The target is a MarR family transcriptional regulator from Hyphomicrobiales.

Target sequence: MAQASVDRFGFLLSDVARLYRAAFEREIAKSGLGVTPGEARALVRIAAINGMRQSEIAVALGIEPMTLSRYVDGLEKAGLVERQADPRDGRAKCVSTTEKAEDVLAAILAHADDLVTRLQANLAESDRQALNRALKTMRDNLARL

Starting minibinder sequence: MKTEKEKIHEMENEIYEAQVKRAEELLEKLKKGKISPEELKELIKLLKKIKYYEVAREFDPNN

Predicted starting complex, target first:
Amino acid sequence: MAQASVDRFGFLLSDVARLYRAAFEREIAKSGLGVTPGEARALVRIAAINGMRQSEIAVALGIEPMTLSRYVDGLEKAGLVERQADPRDGRAKCVSTTEKAEDVLAAILAHADDLVTRLQANLAESDRQALNRALKTMRDNLARL
Amino acid sequence: MKTEKEKIHEMENEIYEAQVKRAEELLEKLKKGKISPEELKELIKLLKKIKYYEVAREFDPNN
């Protein structure tokens, strides 16, 4: 009982995740890359698979279809994405990144890497590796529930 | 009954895990000096795709 009350695992997991995401949004907003944090999240999600239906991207991101449409419009105007008709259903639109997006994506990844480096400052290498293993184990345990 | 969101996340995770498994195989070949030029190009592409997906999931506020 006393051990459980001092561990604070659930709070720390939630609070670190929240602070991490907030810091990433601030870095993107200040980056000068010409994309909003929402547009950056959409761009990276699109780049991960390319060719997903726009409706599926909205579901994956957990946002309203109109919100995603505004992000994709902005990205398309910036030349970072293209819409193409789904060859299996001509009414559906699929979204893919363009060549121009490569530099922006690289910069977004660099910001994410820098943030992780700063987050893990003052941790010994053995602690970083143990944390990674523990997180994988916990993820696997939860996937079995 | 799986929601549409759950189905899409499962499909994405299956793609991601397959990419990781293939990248690990290619990294082993690279470590042993047995990787072909075509396999090296494949590895570079896979590592980018893997990283895009990881970053996308890390910073998804509704994850």
């Amino acid at each position: 009982m006393a051990q459980a009350s001092v561990d604070r695992f659930g709070f720390l997991l939630s609070d670190v995740a929240r602070l991490y995401r907030a810091a990433f949004e601030r870095e993107i907003a200040k980056s000068g890359l010409g994309v909003t944090p929402g547009e950056a999240r959409a761009l990276v999600r699109i780049a991960a698979i390319n060719g997903m239906r726009q409706s599926e991207i909205a579901v994956a991101l957990g946002i309203e279809p109109m919100t995603l449409s505004r992000y994709v419009d902005g990205l398309e105007k910036a030349g970072l994405v293209e819409r193409q008709a789904d060859p299996r259903d001509g009414r559906a639109k699929c979204v893919s990144t363009t060549e121009k997006a490569e530099d922006v994506l690289a910069a977004i990844l660099a910001h994410a890497d820098d943030l992780v480096t700063r987050l893990q400052a003052n941790l010994a290498e053995s602690d970083r590796q143990a944390l990674n293993r523990a997180l994988k184990t916990m993820r696997d345990n939860l996937a079995r529930l | 009954m799986k929601t549409e969101k759950e189905k899409i996340h499962e499909m994405e995770n299956e793609i991601y895990e397959a990419q990781v498994k293939r990248a690990e195989e290619l990294l082993e070949k690279l470590k042993k000096g047995k990787i072909s030029p075509e396999e090296l190009k494949e590895l570079i592409k896979l590592l980018k795709k893997i990283k895009y997906y990881e970053v996308a999931r890390e910073f998804d506020p509704n994850n």

All structures and outcomes here are computed predictions, plausible but untested by experiment.

Problem. In the starting binder, our initial baseline, Glu4 rests on target Val59, Tyr52 on target Ala47, Ala48, Leu105 and Leu109, and Ala56 on target Val44 and Arg45. What do Glu4Asp, Tyr52His and Ala56Gly do together?

Solution. They are predicted to weaken binding, so the baseline stays. His52 keeps the tyrosine's partners, but Asp4 and Gly56 only graze the target, and binder Lys49 loses its hydrogen bond to target Ala47. The shortened side chains probably give up useful packing.

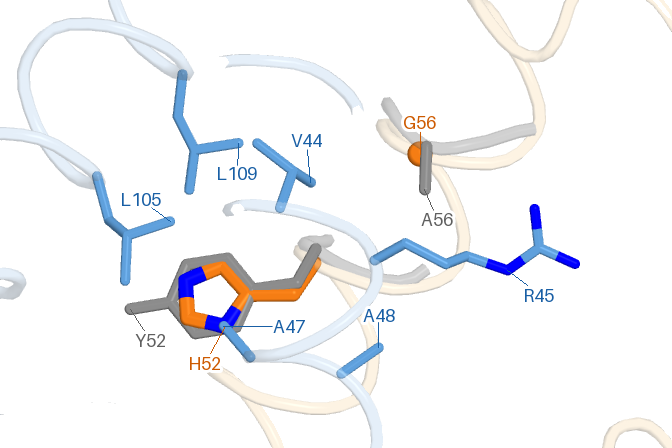
Tyr52His and Ala56Gly near target Val44, Ala48 and Leu105, with old side chains gray, new ones orange and target residues blue. Here and below, any dashes link polar atoms that lie close in one sampled model; the text counts only contacts that most of the models share.

Problem. Binder Ala56, in the second helix, lies against target Val44 and Arg45, while Asn62, in the binder's tail loop, hydrogen-bonds to the backbone of target Gly62. How does a variant with Ala56Arg and Asn62Gln fare?

Solution. Predicted affinity falls sharply, and both substitutions are dropped. The variant cannot be placed reliably, so its contacts are unknown. A long, positive side chain may fit poorly beside target Arg45.

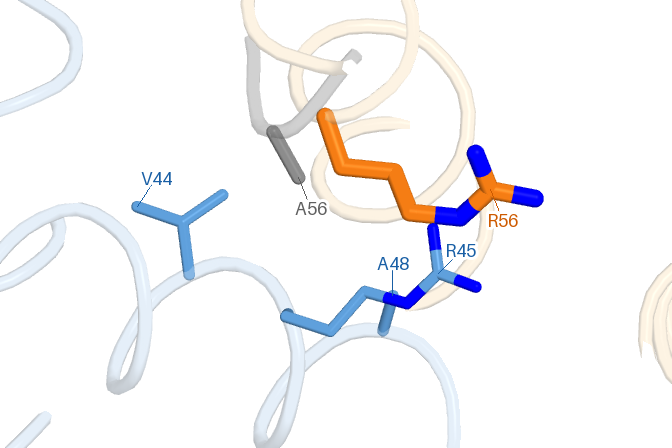
Ala56Arg with target Val44, Arg45 and Ala48.

Problem. Binder Glu12 forms a salt bridge with target Arg45 and touches target Ile49. Binder Tyr52 and Tyr53 both meet target Ala48. What follows from Glu12Gln, Tyr52Leu and Tyr53His?

Solution. This variant is predicted to bind worse and is set aside. Gln12 trades the salt bridge for a hydrogen bond, Leu52 misses target Leu105, and His53 only brushes target Ala48. Lost charge pairing and reduced surface coverage could both contribute.

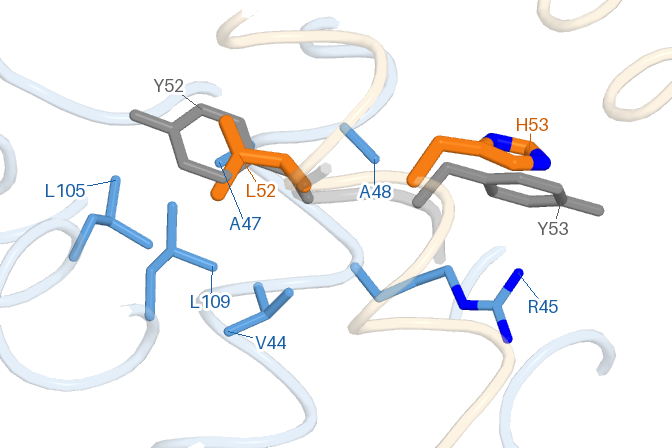
Tyr52Leu and Tyr53His beside target Ala47, Ala48, Leu105 and Leu109.

Problem. On the binder's second helix, Val55 touches target Val44, Leu109 and Ala112, and Phe59 touches target Tyr20, Arg21, Phe24, Ala112 and Leu115. What happens with Val55Leu and Phe59Leu?

Solution. The pair is predicted to strengthen binding and joins the baseline. Leu55 keeps the valine's partners, while Leu59 lies against target Phe24 and Arg41, hydrogen-bonding to the latter through its own backbone. Binder Ile15 now reaches target Ile49, and binder Arg57 no longer holds its charge close to target Arg45. The leucines may let the helix settle better, although binder Lys51 loses its salt bridge to target Asp113.

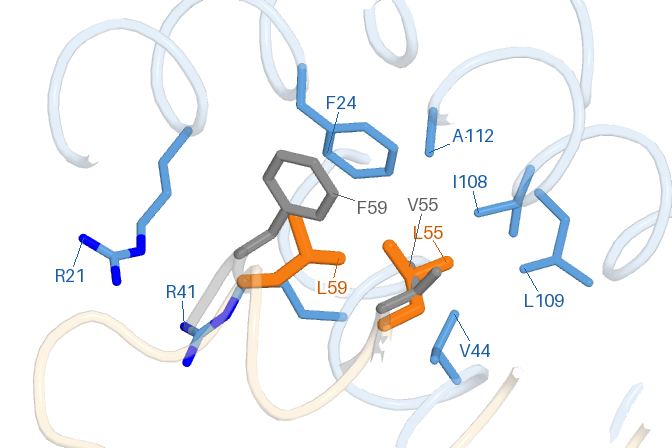
Val55Leu and Phe59Leu among target Phe24, Arg41, Val44 and Leu109.

Problem. Binder Glu12 pairs with target Arg45, Lys48 grazes target Glu102, and Lys49 grazes target Ala47, Ala48 and Asn50. What is the effect of Glu12Asp, Lys48Arg and Lys49Arg?

Solution. Predicted affinity is about the same, and the baseline stands. Asp12 preserves the salt bridge, and neither arginine engages the target firmly. Conserving each charge probably explains the tolerance.

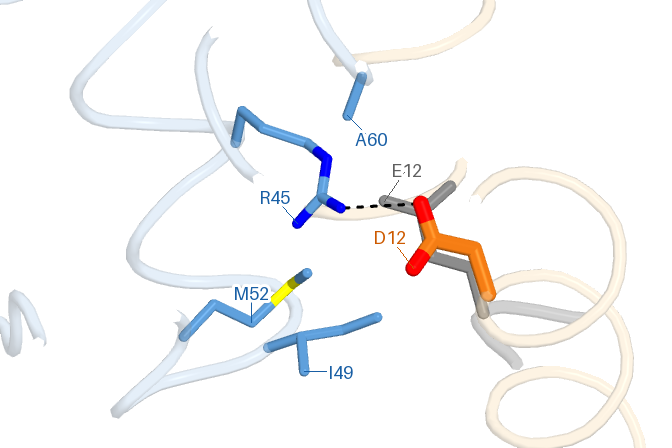
Glu12Asp with target Arg45 and Ile49.

Problem. Binder Tyr52 covers target Ala47, Ala48, Leu105 and Leu109, whereas binder Arg57 hardly reaches target Arg45. How do Tyr52Arg and Arg57Asn affect the complex?

Solution. They are predicted to destabilize it greatly and are discarded. Asn57 remains peripheral. Arg52 gains a salt bridge to target Glu102, as does binder Lys48, but retains only Leu105 of the target's nonpolar patch. Ion pairs apparently cannot replace that hydrophobic coverage.

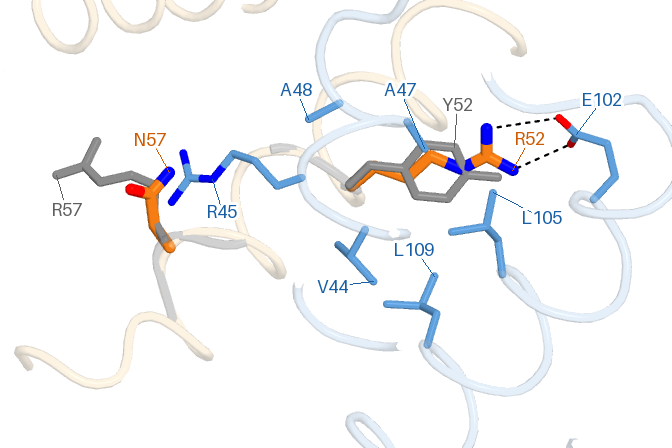
Tyr52Arg and Arg57Asn near target Arg45, Ala48, Glu102 and Leu105.

Problem. Gln19, in the binder's first helix, has no lasting target contact. In its tail, Asp60 skims target Arg21, Arg41, Arg45, Ala60 and Leu61, and Asn63 skims target Arg21. What do Gln19Tyr, Asp60Asn and Asn63Asp do?

Solution. They are predicted to boost binding, and all three enter the baseline. Tyr19 hydrogen-bonds to the backbone of target Ala48, binder Asn60 and Asn62 both bond to that of target Leu61, and Asp63 forms a salt bridge with target Arg45. Binder His9 also regains a bond to target Ala60. Replacing loose contacts with specific polar ones probably helps, though no single substitution can be credited.

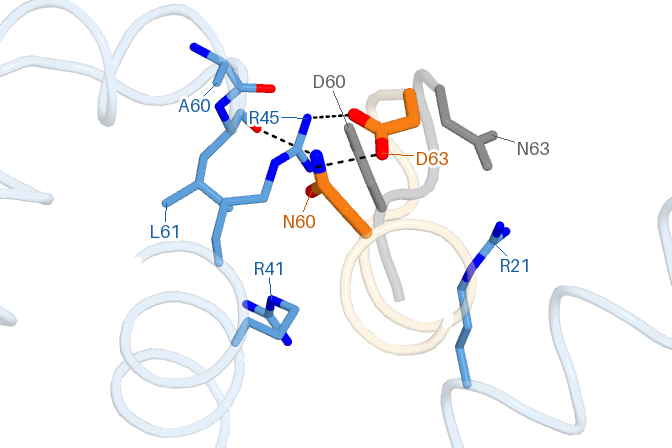
Asp60Asn and Asn63Asp with target Arg21, Arg45 and Leu61.

Problem. Binder Lys48 brushes target Glu102, Leu55 rests on target Val44 and Leu109, and Pro61 rests on target Arg21. What results from Lys48Arg, Leu55Glu and Pro61Leu?

Solution. Predicted affinity falls steeply, so none is kept. Arg48 pairs with target Glu102 and Leu61 still touches target Arg21, but Glu55 loses target Val44 and approaches target Asp113. A carboxylate in a nonpolar site, near another negative charge, is the likeliest cost.

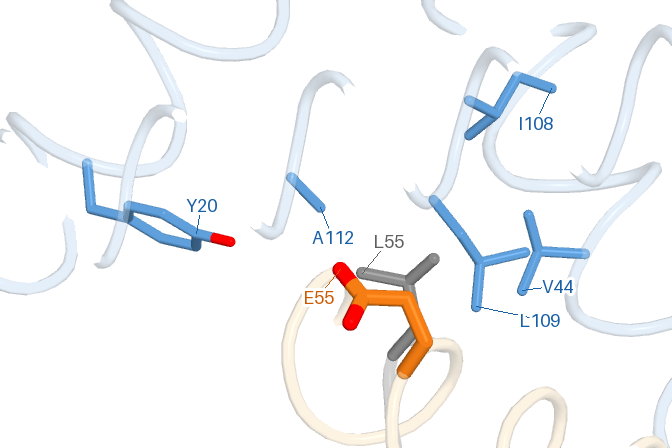
Leu55Glu beside target Val44, Leu109 and Ala112.

Problem. Along the binder's first helix, Lys5 touches target Val59, Ile8 touches target Glu56, Val59 and Ala60, and His9 hydrogen-bonds to the backbone of target Ala60. How do Lys5Gln, Ile8Val and His9Asn fare?

Solution. Binding is predicted to change little, and the baseline is retained. Asn9 loses steady contact, but Val8 keeps the isoleucine's partners and Gln5 bonds to the backbone of target Val59. Gains and losses may cancel.

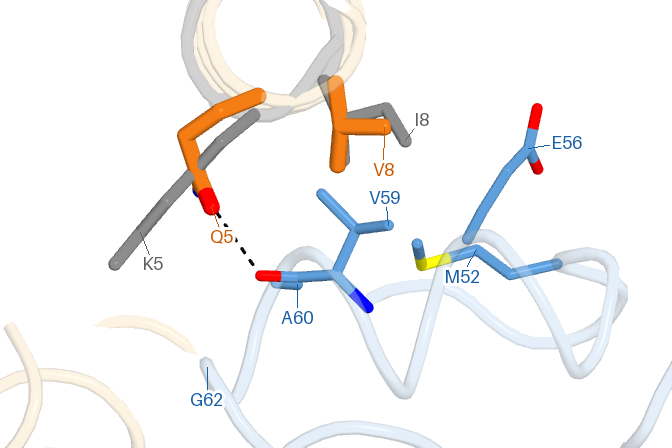
Lys5Gln and Ile8Val near target Glu56, Val59 and Ala60.

Problem. Binder Ala56 sits against target Val44 and Arg45, and binder Asp63 pairs with that same arginine. What happens with Ala56Gly and Asp63Phe?

Solution. These substitutions are predicted to diminish binding and are left behind. Gly56 again makes only glancing contact, and Phe63 finds no steady partner. The missing methyl group and salt bridge may both matter, and glycine also tends to loosen helices.

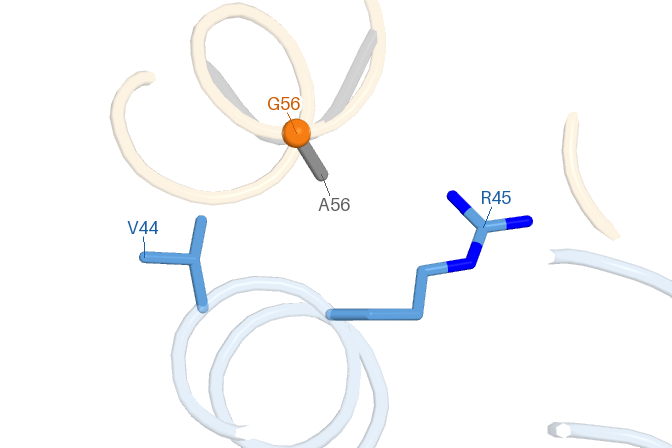
Ala56Gly with target Val44 and Arg45.

Problem. Binder Leu55 meets target Val44 and Leu109, while binder Asn60 hydrogen-bonds to the backbone of target Leu61. What do Leu55Phe and Asn60Trp change?

Solution. The variant is predicted to bind worse, leaving the baseline in place. Phe55 adds target Phe24, Ile108 and Ala112, and Trp60 lies against target Arg21, Phe24 and Arg41. Yet hydrogen bonds from binder positions 9, 19 and 60 disappear, suggesting that the bulky rings shift the binder.

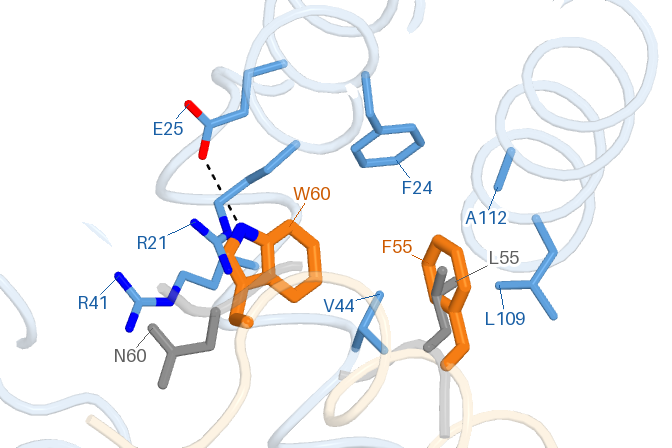
Leu55Phe and Asn60Trp among target Arg21, Phe24, Arg41 and Val44.

Problem. Binder Ile8 contacts target Glu56, Val59 and Ala60, Tyr52 contacts target Ala47, Ala48 and Leu105, and Leu55 contacts target Val44 and Leu109. What is the effect of Ile8Lys, Tyr52Met and Leu55Met?

Solution. They are predicted to weaken binding substantially and are not adopted. Both methionines keep the earlier partners. Lys8 forms a salt bridge with target Glu56 but leaves target Val59 and Ala60, and binder Glu4, His9 and Ile15 lose contacts too. The first helix may be loosening, although a cost from the flexible methionines cannot be excluded.

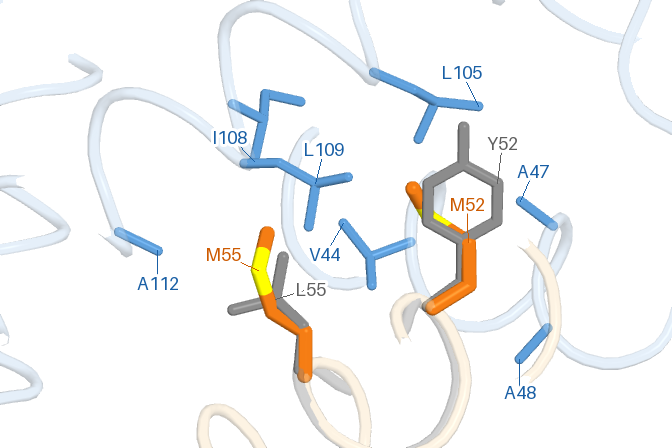
Tyr52Met and Leu55Met beside target Val44, Ala48, Leu105 and Leu109.

Problem. Binder Tyr53 leans on target Ala48, and binder Leu59 on target Phe24 and Arg41. How does the complex respond to Tyr53Lys and Leu59Arg?

Solution. The pair is predicted to destabilize it severely, so the baseline holds. No dependable arrangement emerges from which to read contacts. Plausibly, charges suit neither packing site, especially next to target Arg41.

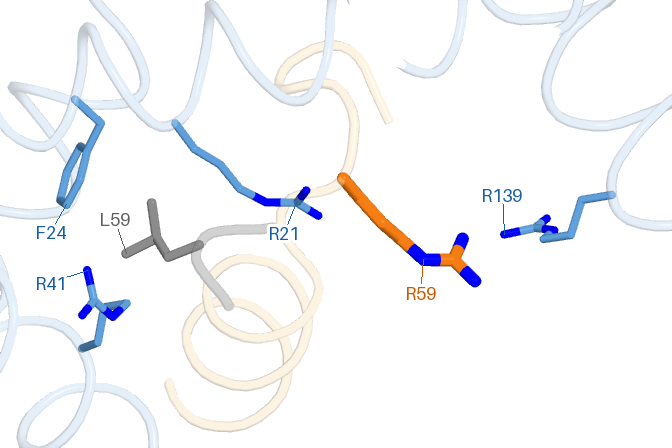
Leu59Arg, overlaid on the baseline pose, with target Arg21, Phe24 and Arg41.

Problem. Binder Ile15 touches target Ile49, Lys49 hydrogen-bonds to the target backbone at Ala47, and Asn62 does so at target Leu61 and Gly62. What follows from Ile15Leu, Lys49Val and Asn62Ser?

Solution. Predicted affinity falls, and the variant is dropped. Leu15 maintains its packing, but Val49 and Ser62 lose those hydrogen bonds, a likely source of the decline. Valine's side chain has no donor, and serine's may be too short.

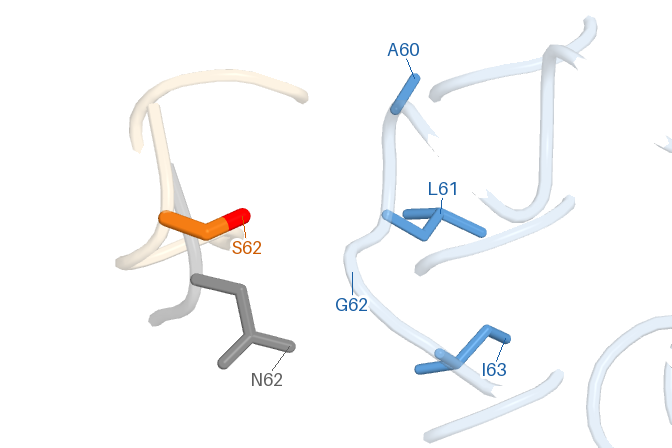
Asn62Ser near target Ala60, Leu61 and Gly62.

Problem. In the binder's tail, Asn60 bonds to target Leu61, Pro61 touches target Arg21, and Asn62 bonds to target Leu61 and Gly62. What do Asn60Glu, Pro61Trp and Asn62His do?

Solution. They are predicted to diminish binding greatly and are rejected. Glu60 pairs with target Arg45, but binder Asp63 loses that pairing. Trp61 adds target Ala17, while both asparagines' bonds to the target backbone vanish. The tail seems to lose its anchors while merely exchanging salt bridges.

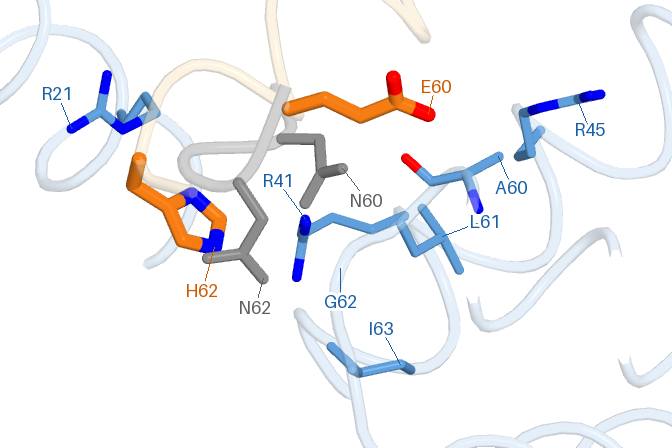
Asn60Glu and Asn62His with target Arg21, Arg45, Leu61 and Gly62.

Problem. Binder Lys5 touches target Val59, and binder Pro61 touches target Arg21. Binder Glu58 hydrogen-bonds to target Tyr20 and, through its own backbone, to target Arg21. How do Lys5Glu, Glu58Gln and Pro61Phe fare?

Solution. This variant is predicted to bind far worse and is not kept. Glu5 retains its contact, Phe61 adds target Ala17, and Gln58 holds target Tyr20 but loses the bond to target Arg21. The first helix also sheds contacts. These changes do not fully explain so large a drop; proline may be needed to shape the tail.

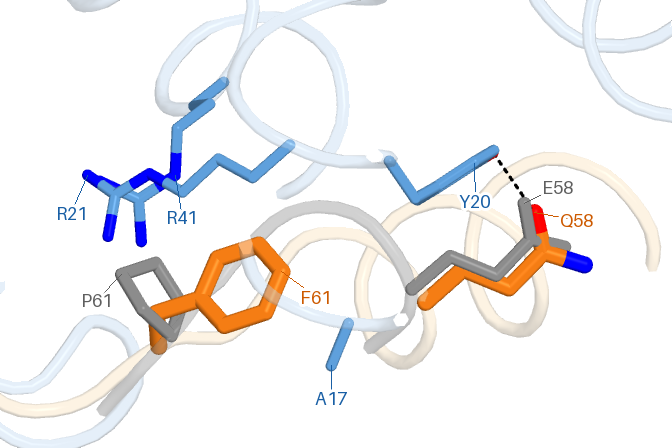
Glu58Gln and Pro61Phe near target Ala17, Tyr20 and Arg21.

The best design carries Gln19Tyr, Val55Leu, Phe59Leu, Asp60Asn and Asn63Asp. It has a confidently modelled interface and is predicted to bind far better than the start.

Final sequence: MKTEKEKIHEMENEIYEAYVKRAEELLEKLKKGKISPEELKELIKLLKKIKYYELARELNPND

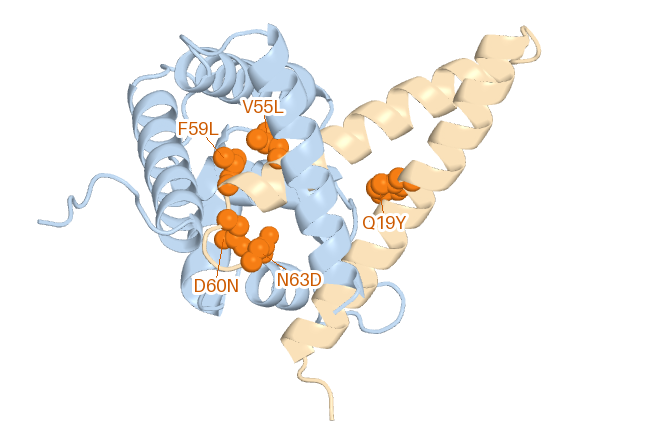
The final complex, with the target pale blue, the binder pale orange and side chains that differ from the start as orange spheres.

For this target, the predictions favor a nonpolar face on the binder's second helix: Tyr52 and Tyr53 around target Ala48, leucines at 55 and 59 against target Val44, Leu109 and Phe24, and a compact Ala56. On the first helix, they favor isoleucine or valine at 8 against target Val59, and an acidic residue at 12 facing target Arg45, which also pairs with binder Asp63. Hydrogen-bond donors at binder positions 19, 49, 60 and 62 suit the target's exposed backbone.

Because substitutions come in groups, these preferences remain inferences. With that caution, the predictions favor avoiding charges at binder packing positions 8, 52, 53, 55, 56 and 59, glycine at 56, bulky rings at 55 and 60 together, and replacement of Pro61.